The target is the flagellar protein FlgN from Zooshikella. Its binding site runs along several helices, where hydrophobic side chains lie among polar and charged ones. The binder is a 71-residue minibinder that meets it with two helices.

Target sequence: MTIMPTTHSLKQFETLLLADLQLFDHLIVTLKAERQALKERDYSNLEAHISRKQSYLTSISQNANQRSKLFASLGLIPDATGFQQLLSFCDKAQKEHLESLWNALQSKLKESKHCNETNHRIISRTQLVVERFLRIYRGQPLTQKALYAKQGQTIHDATGRLIGTA

Starting binder: SMEEYEAQERKLNQLEKELEEVKEDLLRKMEEYKDSPEAEEIRETYEEHQEVAHLFKLTKDYNKDNKIFIN

Co-folded model of the target and the binder:
Amino acid sequence: MTIMPTTHSLKQFETLLLADLQLFDHLIVTLKAERQALKERDYSNLEAHISRKQSYLTSISQNANQRSKLFASLGLIPDATGFQQLLSFCDKAQKEHLESLWNALQSKLKESKHCNETNHRIISRTQLVVERFLRIYRGQPLTQKALYAKQGQTIHDATGRLIGTA
Amino acid sequence: SMEEYEAQERKLNQLEKELEEVKEDLLRKMEEYKDSPEAEEIRETYEEHQEVAHLFKLTKDYNKDNKIFIN
Repeated sequence: MTIMPTTHSLKQFETLLLADLQLFDHLIVTLKAERQALKERDYSNLEAHISRKQSYLTSISQNANQRSKLFASLGLIPDATGFQQLLSFCDKAQKEHLESLWNALQSKLKESKHCNETNHRIISRTQLVVERFLRIYRGQPLTQKALYAKQGQTIHDATGRLIGTA
Repeated sequence: SMEEYEAQERKLNQLEKELEEVKEDLLRKMEEYKDSPEAEEIRETYEEHQEVAHLFKLTKDYNKDNKIFIN
């Protein structure tokens, strides 16, 4: 059972969409800064970018909750179907305006997901470093290897300084 | 997908446990072999472990962020 939206409800929804667009713009900038910090191995700046990203994601989640509550108060499901039902109560100008904001939001969401996936692939290579360290450590116990190699056979892997066997 | 996220989370939790076990082993060996010729190599490995553990923390923080994007 759908409740007719008021002018106040439509303005509230528009305000949430505008706020989301700004938050996603900041998130995308932050994700690109993270990517650069990952490539440069600038870990002190990386931690600041991760913290800023988490703050924006929290704000985005809070806004999504507010949109869901607004849709629920109107008897609408908070998804694309509910959005189309909301538009059915709007005049042509309101419909075109809200569709434009909604489409921009979907585009920024898609871009942010792509940026995050790119960053995730870079950080996944770091996970391989962790796994290699553990494999080498378990396969070549340092003290036992050094004890057996009294004749000075310990080798340090210069290309993989994160490999602990010499 | 949510299944891939949960599988990755379990893998990261296992790696965390292994890193902690290695840390404890290295600390024990640093004390046990403190006066031995191996002491420097053990210390260097502990320093590498600390760097790897820092990178691992970044990996875990990224995985938590991915959960938000899934939802």

All structures and outcomes here are predictions, with no measurements behind them. Each mutant is made from, and compared with, the best design so far, called the parent.

## Mutant 1: position 18

Does E18L enhance binding? No, predicted binding is essentially unaltered. On helix 1, binder Glu18 touches target Leu134 and forms a salt bridge with target Arg138. Leucine keeps only the first contact, while binder Tyr62 gains a hydrogen bond to target His120. The bridge seems dispensable, but the parent stays.

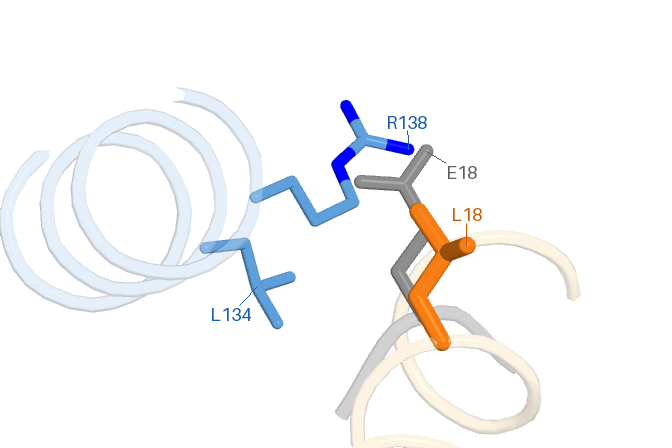
E18L beside target Leu134 and Arg138, with the old side chain gray, the new one orange and target residues blue. In every panel, a dashed line is a polar contact in that particular model; the description keeps to bonds found in a majority of the models.

## Mutant 2: position 26

Would passing over L26Y mean missing a better binder? No, predicted binding declines. Leu26, on binder helix 1, rests against target Tyr137. Tyrosine may be too bulky here, though the mutant has no reliable modelled placement to confirm this.

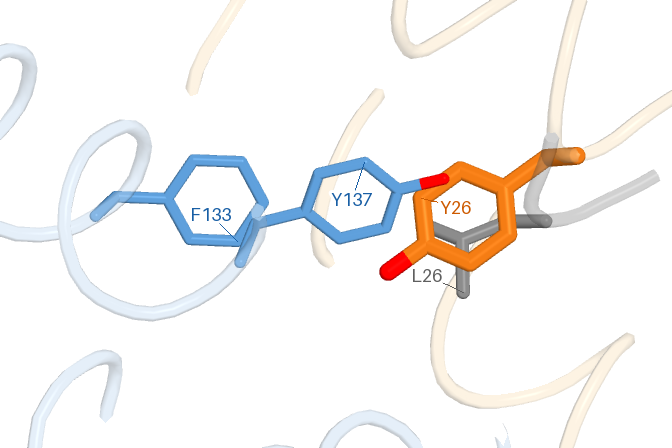
L26Y near target Phe133 and Tyr137.

## Mutant 3: positions 18 and 56

What happens with E18Y/F56W? Predicted binding gets weaker. In the parent, Glu18 meets target Leu134 and Arg138, and Phe56 on helix 2 meets target Val130. Both side chains grow, but the resulting complex is uncertain and neither substitution can be blamed alone.

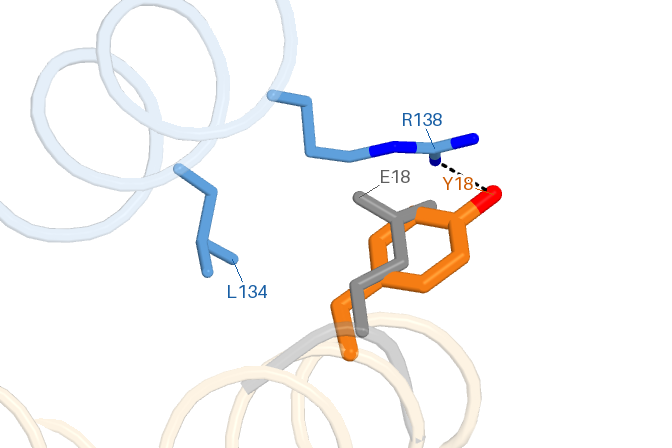
E18Y near target Leu134 and Arg138.

## Mutant 4: position 19

Is binding lost with L19Y? Yes, it is predicted to decline. Binder Leu19, on helix 1, sits against target Val130, Phe133 and Leu134. The new contacts are unclear, but a larger ring with a hydroxyl plausibly suits this hydrophobic patch poorly.

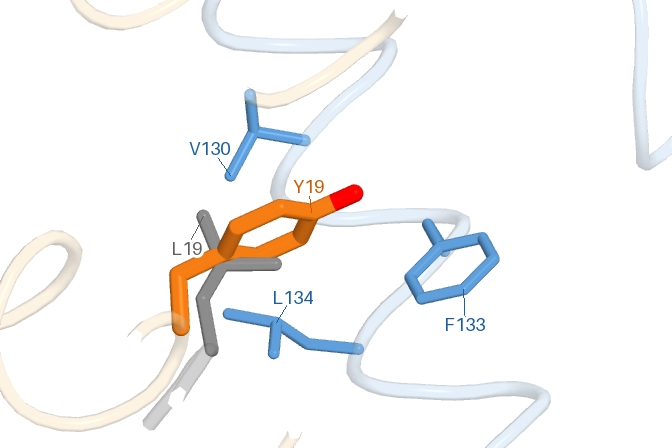
L19Y near target Val130, Phe133 and Leu134.

## Mutant 5: position 52

Does V52W push affinity up or down? Down, by prediction. From helix 2, binder Val52 contacts target Val130, Phe133 and Leu162. Tryptophan may overfill the space, although the mutant cannot be placed with confidence.

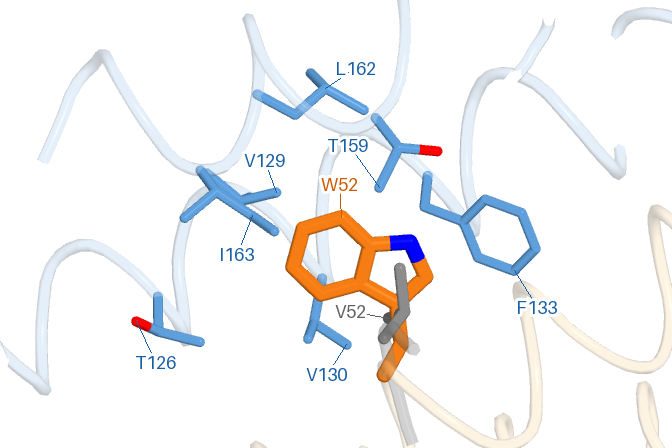
V52W among target residues including Val130, Phe133 and Leu162.

## Mutant 6: position 33

Does Y33I improve or worsen binding? It worsens predicted binding. Tyr33, on binder helix 1, makes no consistent contact with the target, and the mutant's placement is uncertain, so contacts do not explain this result.

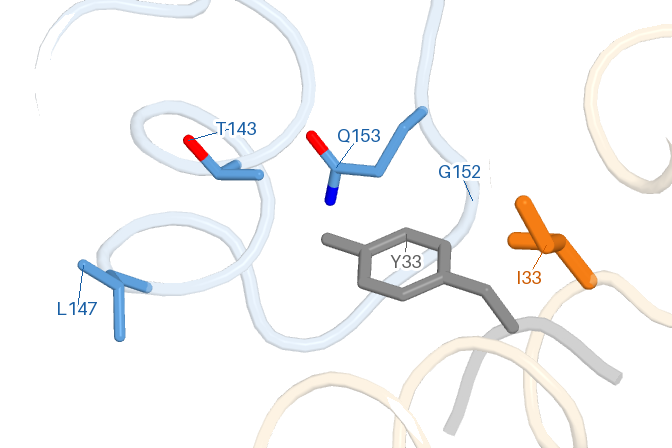
Y33I with target Thr143, Leu147, Gly152 and Gln153.

## Mutant 7: position 62

Is binding enhanced by Y62M? Yes, the predicted gain is large. On helix 2, binder Tyr62 touches target Asn119 and Ile123. Methionine keeps both and also reaches target Glu34, Leu38 and Ile50. Its flexible chain probably fits between the target's helices better than a rigid ring. This mutant becomes the parent.

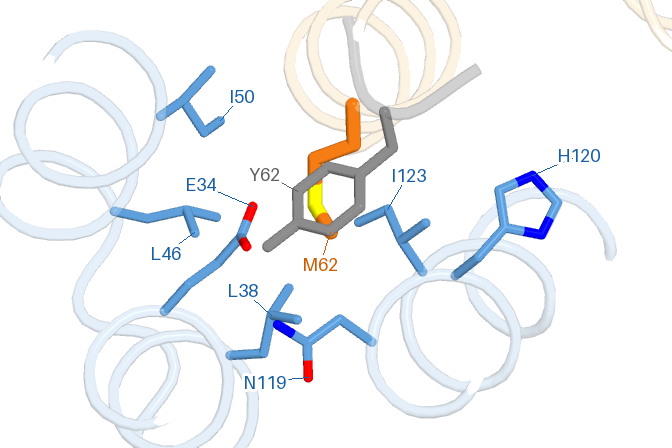
Y62M among target residues including Glu34, Leu38, Ile50, Asn119 and Ile123.

## Mutant 8: position 65

Would passing over D65Q mean missing a better binder? Yes, it is predicted to bind better. Binder Asp65, on helix 2, forms a salt bridge with target Lys53 and a hydrogen bond with Gln54, but lies near the target's negatively charged Glu34.

Glutamine hydrogen-bonds to target Lys53, Gln54 and the Ile50 backbone, and leans on Lys53 and Leu57. Elsewhere, binder Glu38 gains contact with target Leu142. Less repulsion and added hydrogen bonding likely outweigh the lost bridge. D65Q is carried forward.

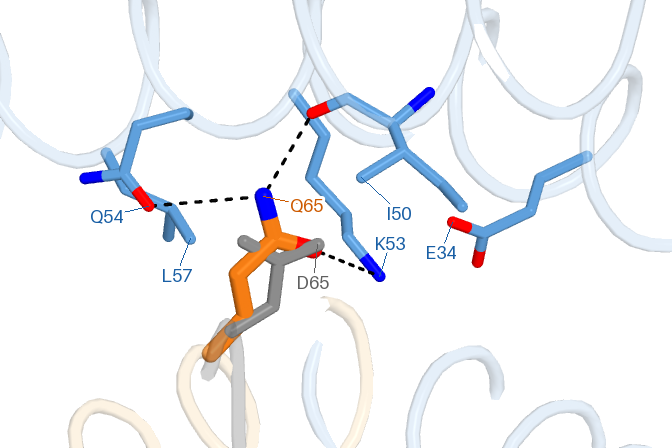
D65Q with target Glu34, Ile50, Lys53, Gln54 and Leu57.

## Mutant 9: position 68

What happens if we go with I68F? Predicted binding improves. Near the end of helix 2, binder Ile68 touches target Leu57. Phenylalanine extends to target Ile60 as well, apparently covering more hydrophobic surface. I68F joins the parent.

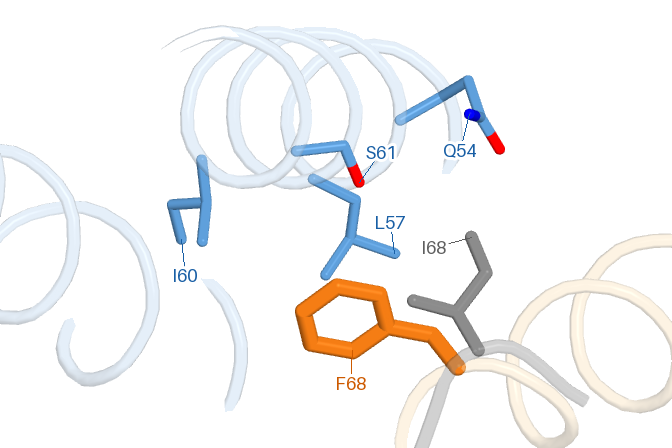
I68F near target Leu57 and Ile60.

## Mutant 10: position 68 again

Is binding lost with F68Y? No, it is predicted to be preserved. Tyrosine keeps target Leu57 but trades the contact with target Ile60 for a hydrogen bond to target Gln54. The exchange seems even, and the parent keeps Phe68.

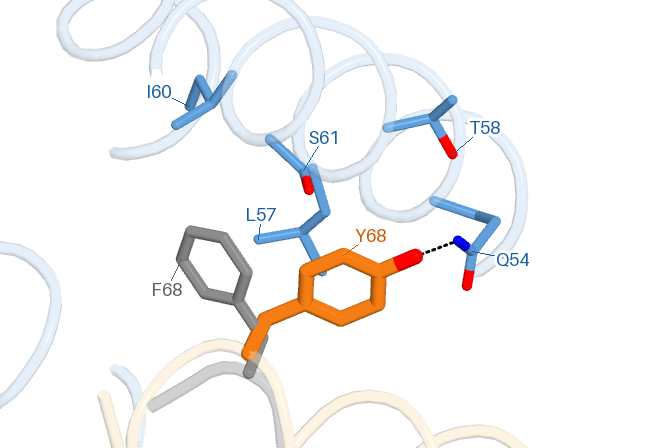
F68Y near target Gln54, Leu57 and Ile60.

## Mutant 11: position 69

Does F69W move affinity up or down? Neither, the prediction suggests. Binder Phe69 nestles among target Leu27, Leu57, Ser112, Lys113 and Asn116. Tryptophan swaps target Leu27 for Leu31 and hydrogen-bonds to Ser112. Binder Lys29 and Asn66 also gain contacts with target Leu142 and His120, respectively. Either ring appears to fit, and Phe69 stays.

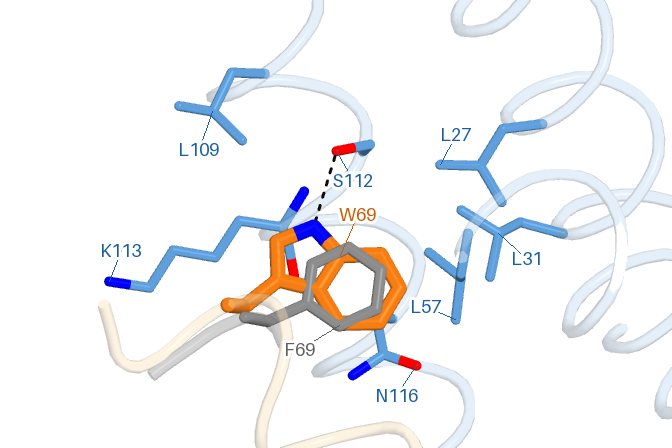
F69W among target residues including Leu27, Leu31, Leu57 and Ser112.

## Mutant 12: positions 56 and 59

Does F56L/T59H improve or worsen binding? It improves predicted binding. On helix 2, binder Leu56 only grazes target Val130, which phenylalanine lay against. Binder His59 keeps threonine's contact with target Ile123 and adds Ser124, while binder Leu15 gains target Val130. Neither substitution is tested alone, so the credit goes to the pair, and both enter the parent.

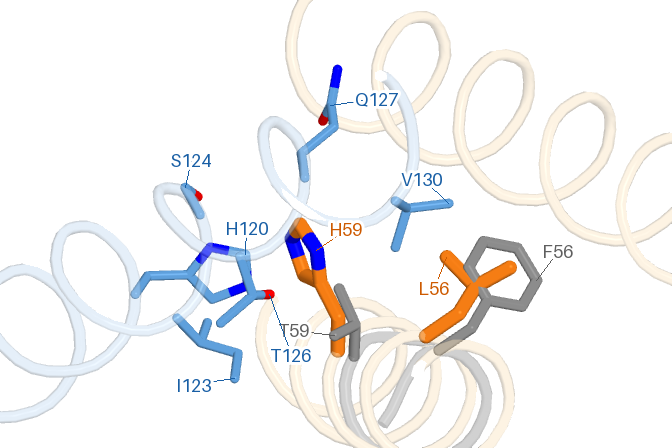
F56L/T59H near target Ile123, Ser124 and Val130.

## Mutant 13: position 48

Does E48R enhance binding? No, computed binding is essentially unaltered. Either side chain at this helix 2 position lies against target Phe133, suggesting that charge matters little here. Binder Glu18 loses its packing against target Arg138, and binder Glu41 and Thr45 lose target Leu142, without evident cost. The parent stays.

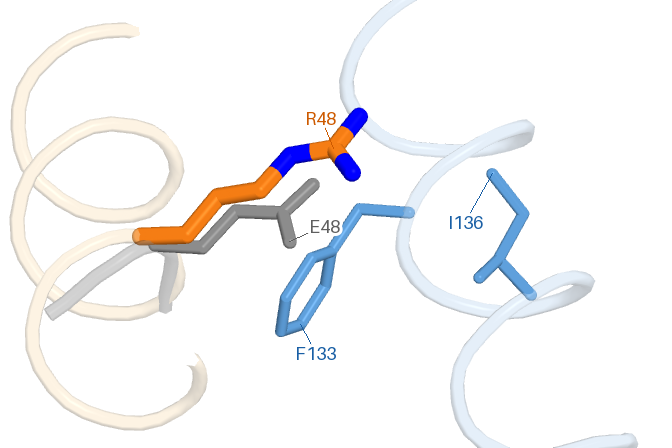
E48R near target Phe133 and Ile136.

## Mutant 14: positions 41 and 50

Would passing over E41A/Q50E mean missing a better binder? No, predicted binding declines sharply. On helix 2, binder Glu41 touches target Leu142, whereas alanine only brushes target Tyr137. Binder position 50 has no lasting target contact before or after. The binder shifts, and its Leu15, Glu18 and Thr45 lose packing against target Glu131, Arg138 and Leu142, respectively. Either substitution, or both, could be responsible.

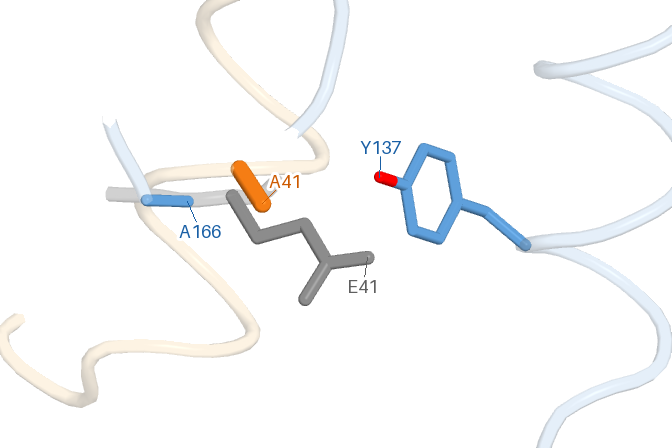
E41A near target Tyr137 and Ala166, with the old binder laid onto the new pose.

## Mutant 15: positions 58 and 62

What does L58N/M62W do to binding? It becomes much weaker in the prediction. Binder Leu58, on helix 2, contacts target Tyr43, Leu46, Glu47 and Ile50, and asparagine holds none of them. Tryptophan leaves methionine's site for target Lys53, Leu57 and Asn116.

The binder shifts, losing contacts that include the salt bridge from its Lys57 to target Glu47. Lost hydrophobic packing and added bulk are both plausible causes, but they cannot be separated.

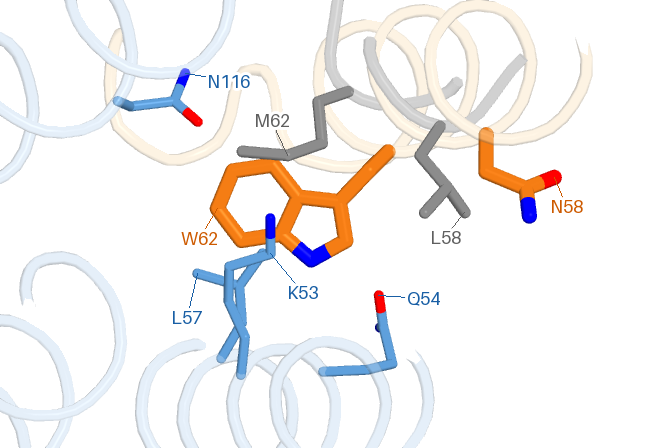
L58N/M62W with target Lys53, Gln54, Leu57 and Asn116, the old binder laid onto the new pose.

## Mutant 16: positions 25 and 49

Is binding lost with D25Y/H49L? Yes, predicted binding falls steeply. Binder Asp25, on helix 1, hydrogen-bonds to target Tyr137, while tyrosine touches target Leu142 instead. On helix 2, Leu49 keeps histidine's contact with target Phe133.

Binder Lys29 gains target Leu142, but binder Val22 loses target Phe133 and Tyr137, and binder Leu15 loses target Glu131. Disturbed packing along helix 1 may explain the drop, though neither substitution is isolated.

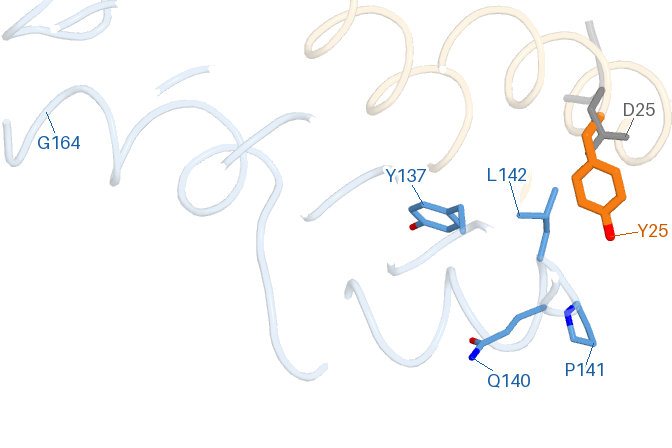
D25Y near target Tyr137 and Leu142.

## Mutant 17: position 66

Does N66H push affinity up or down? In neither direction, it seems from the prediction. Like asparagine, histidine at this helix 2 position hydrogen-bonds to target Asn116. Its added contact with target His120 brings no clear benefit, so the parent keeps Asn66.

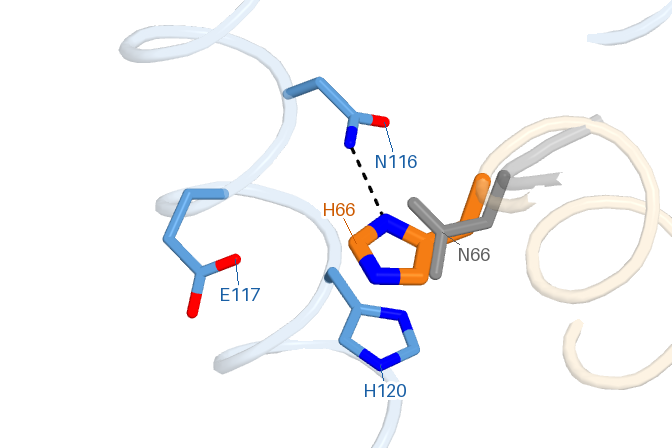
N66H near target Asn116, Glu117 and His120.

## Mutant 18: position 26 again

Does L26F improve or worsen binding? It greatly worsens predicted binding. Phenylalanine keeps leucine's contact with target Tyr137 and adds Phe133 and Leu142. However, binder Val22, Glu41 and Thr45 lose target Phe133, Leu142 and Tyr137, respectively.

Farther away, binder Leu12 and His59 gain target Gln127, and His59 hydrogen-bonds to target Thr126, without making up the loss. The ring seems to displace its neighbours, which would also fit L26Y.

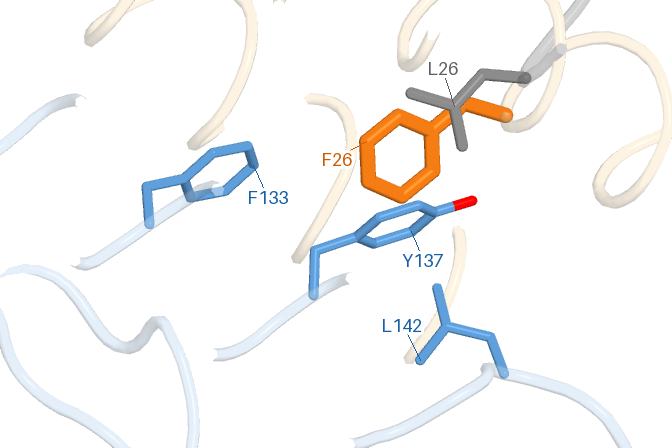
L26F near target Phe133, Tyr137 and Leu142.

## What the predictions favor

The best design is mutant 12, which carries F56L/T59H/Y62M/D65Q/I68F. It is predicted to bind far better than the start, and its interface is modelled with confidence.

Final binder: SMEEYEAQERKLNQLEKELEEVKEDLLRKMEEYKDSPEAEEIRETYEEHQEVAHLLKLHKDMNKQNKFFIN

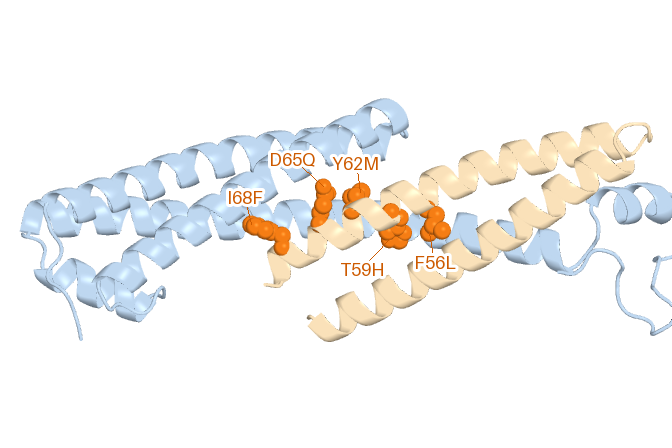
The final complex, with the target pale blue, the binder pale orange and side chains that differ from the start as orange spheres.

The predicted gains lie in the later part of binder helix 2. Position 62 favors flexible, hydrophobic methionine between target Ile50 and Ile123. Position 65 favors neutral, hydrogen-bonding glutamine over an acid near target Glu34. Aromatic rings suit binder positions 68 and 69 around target Leu57, with no clear gain beyond phenylalanine. Binder Leu56 and His59 are favored as a pair.

Against target Val130, Phe133, Leu134 and Tyr137, the predictions favor the binder's modest aliphatic Leu19, Leu26 and Val52, and every aromatic replacement tried at those positions fares worse. Binder Tyr33 is worth keeping despite its unclear role. So are Asp25, Glu41 and Leu58, although that evidence comes only from paired substitutions. Avoid bulk that wins contacts for one side chain at its neighbours' expense.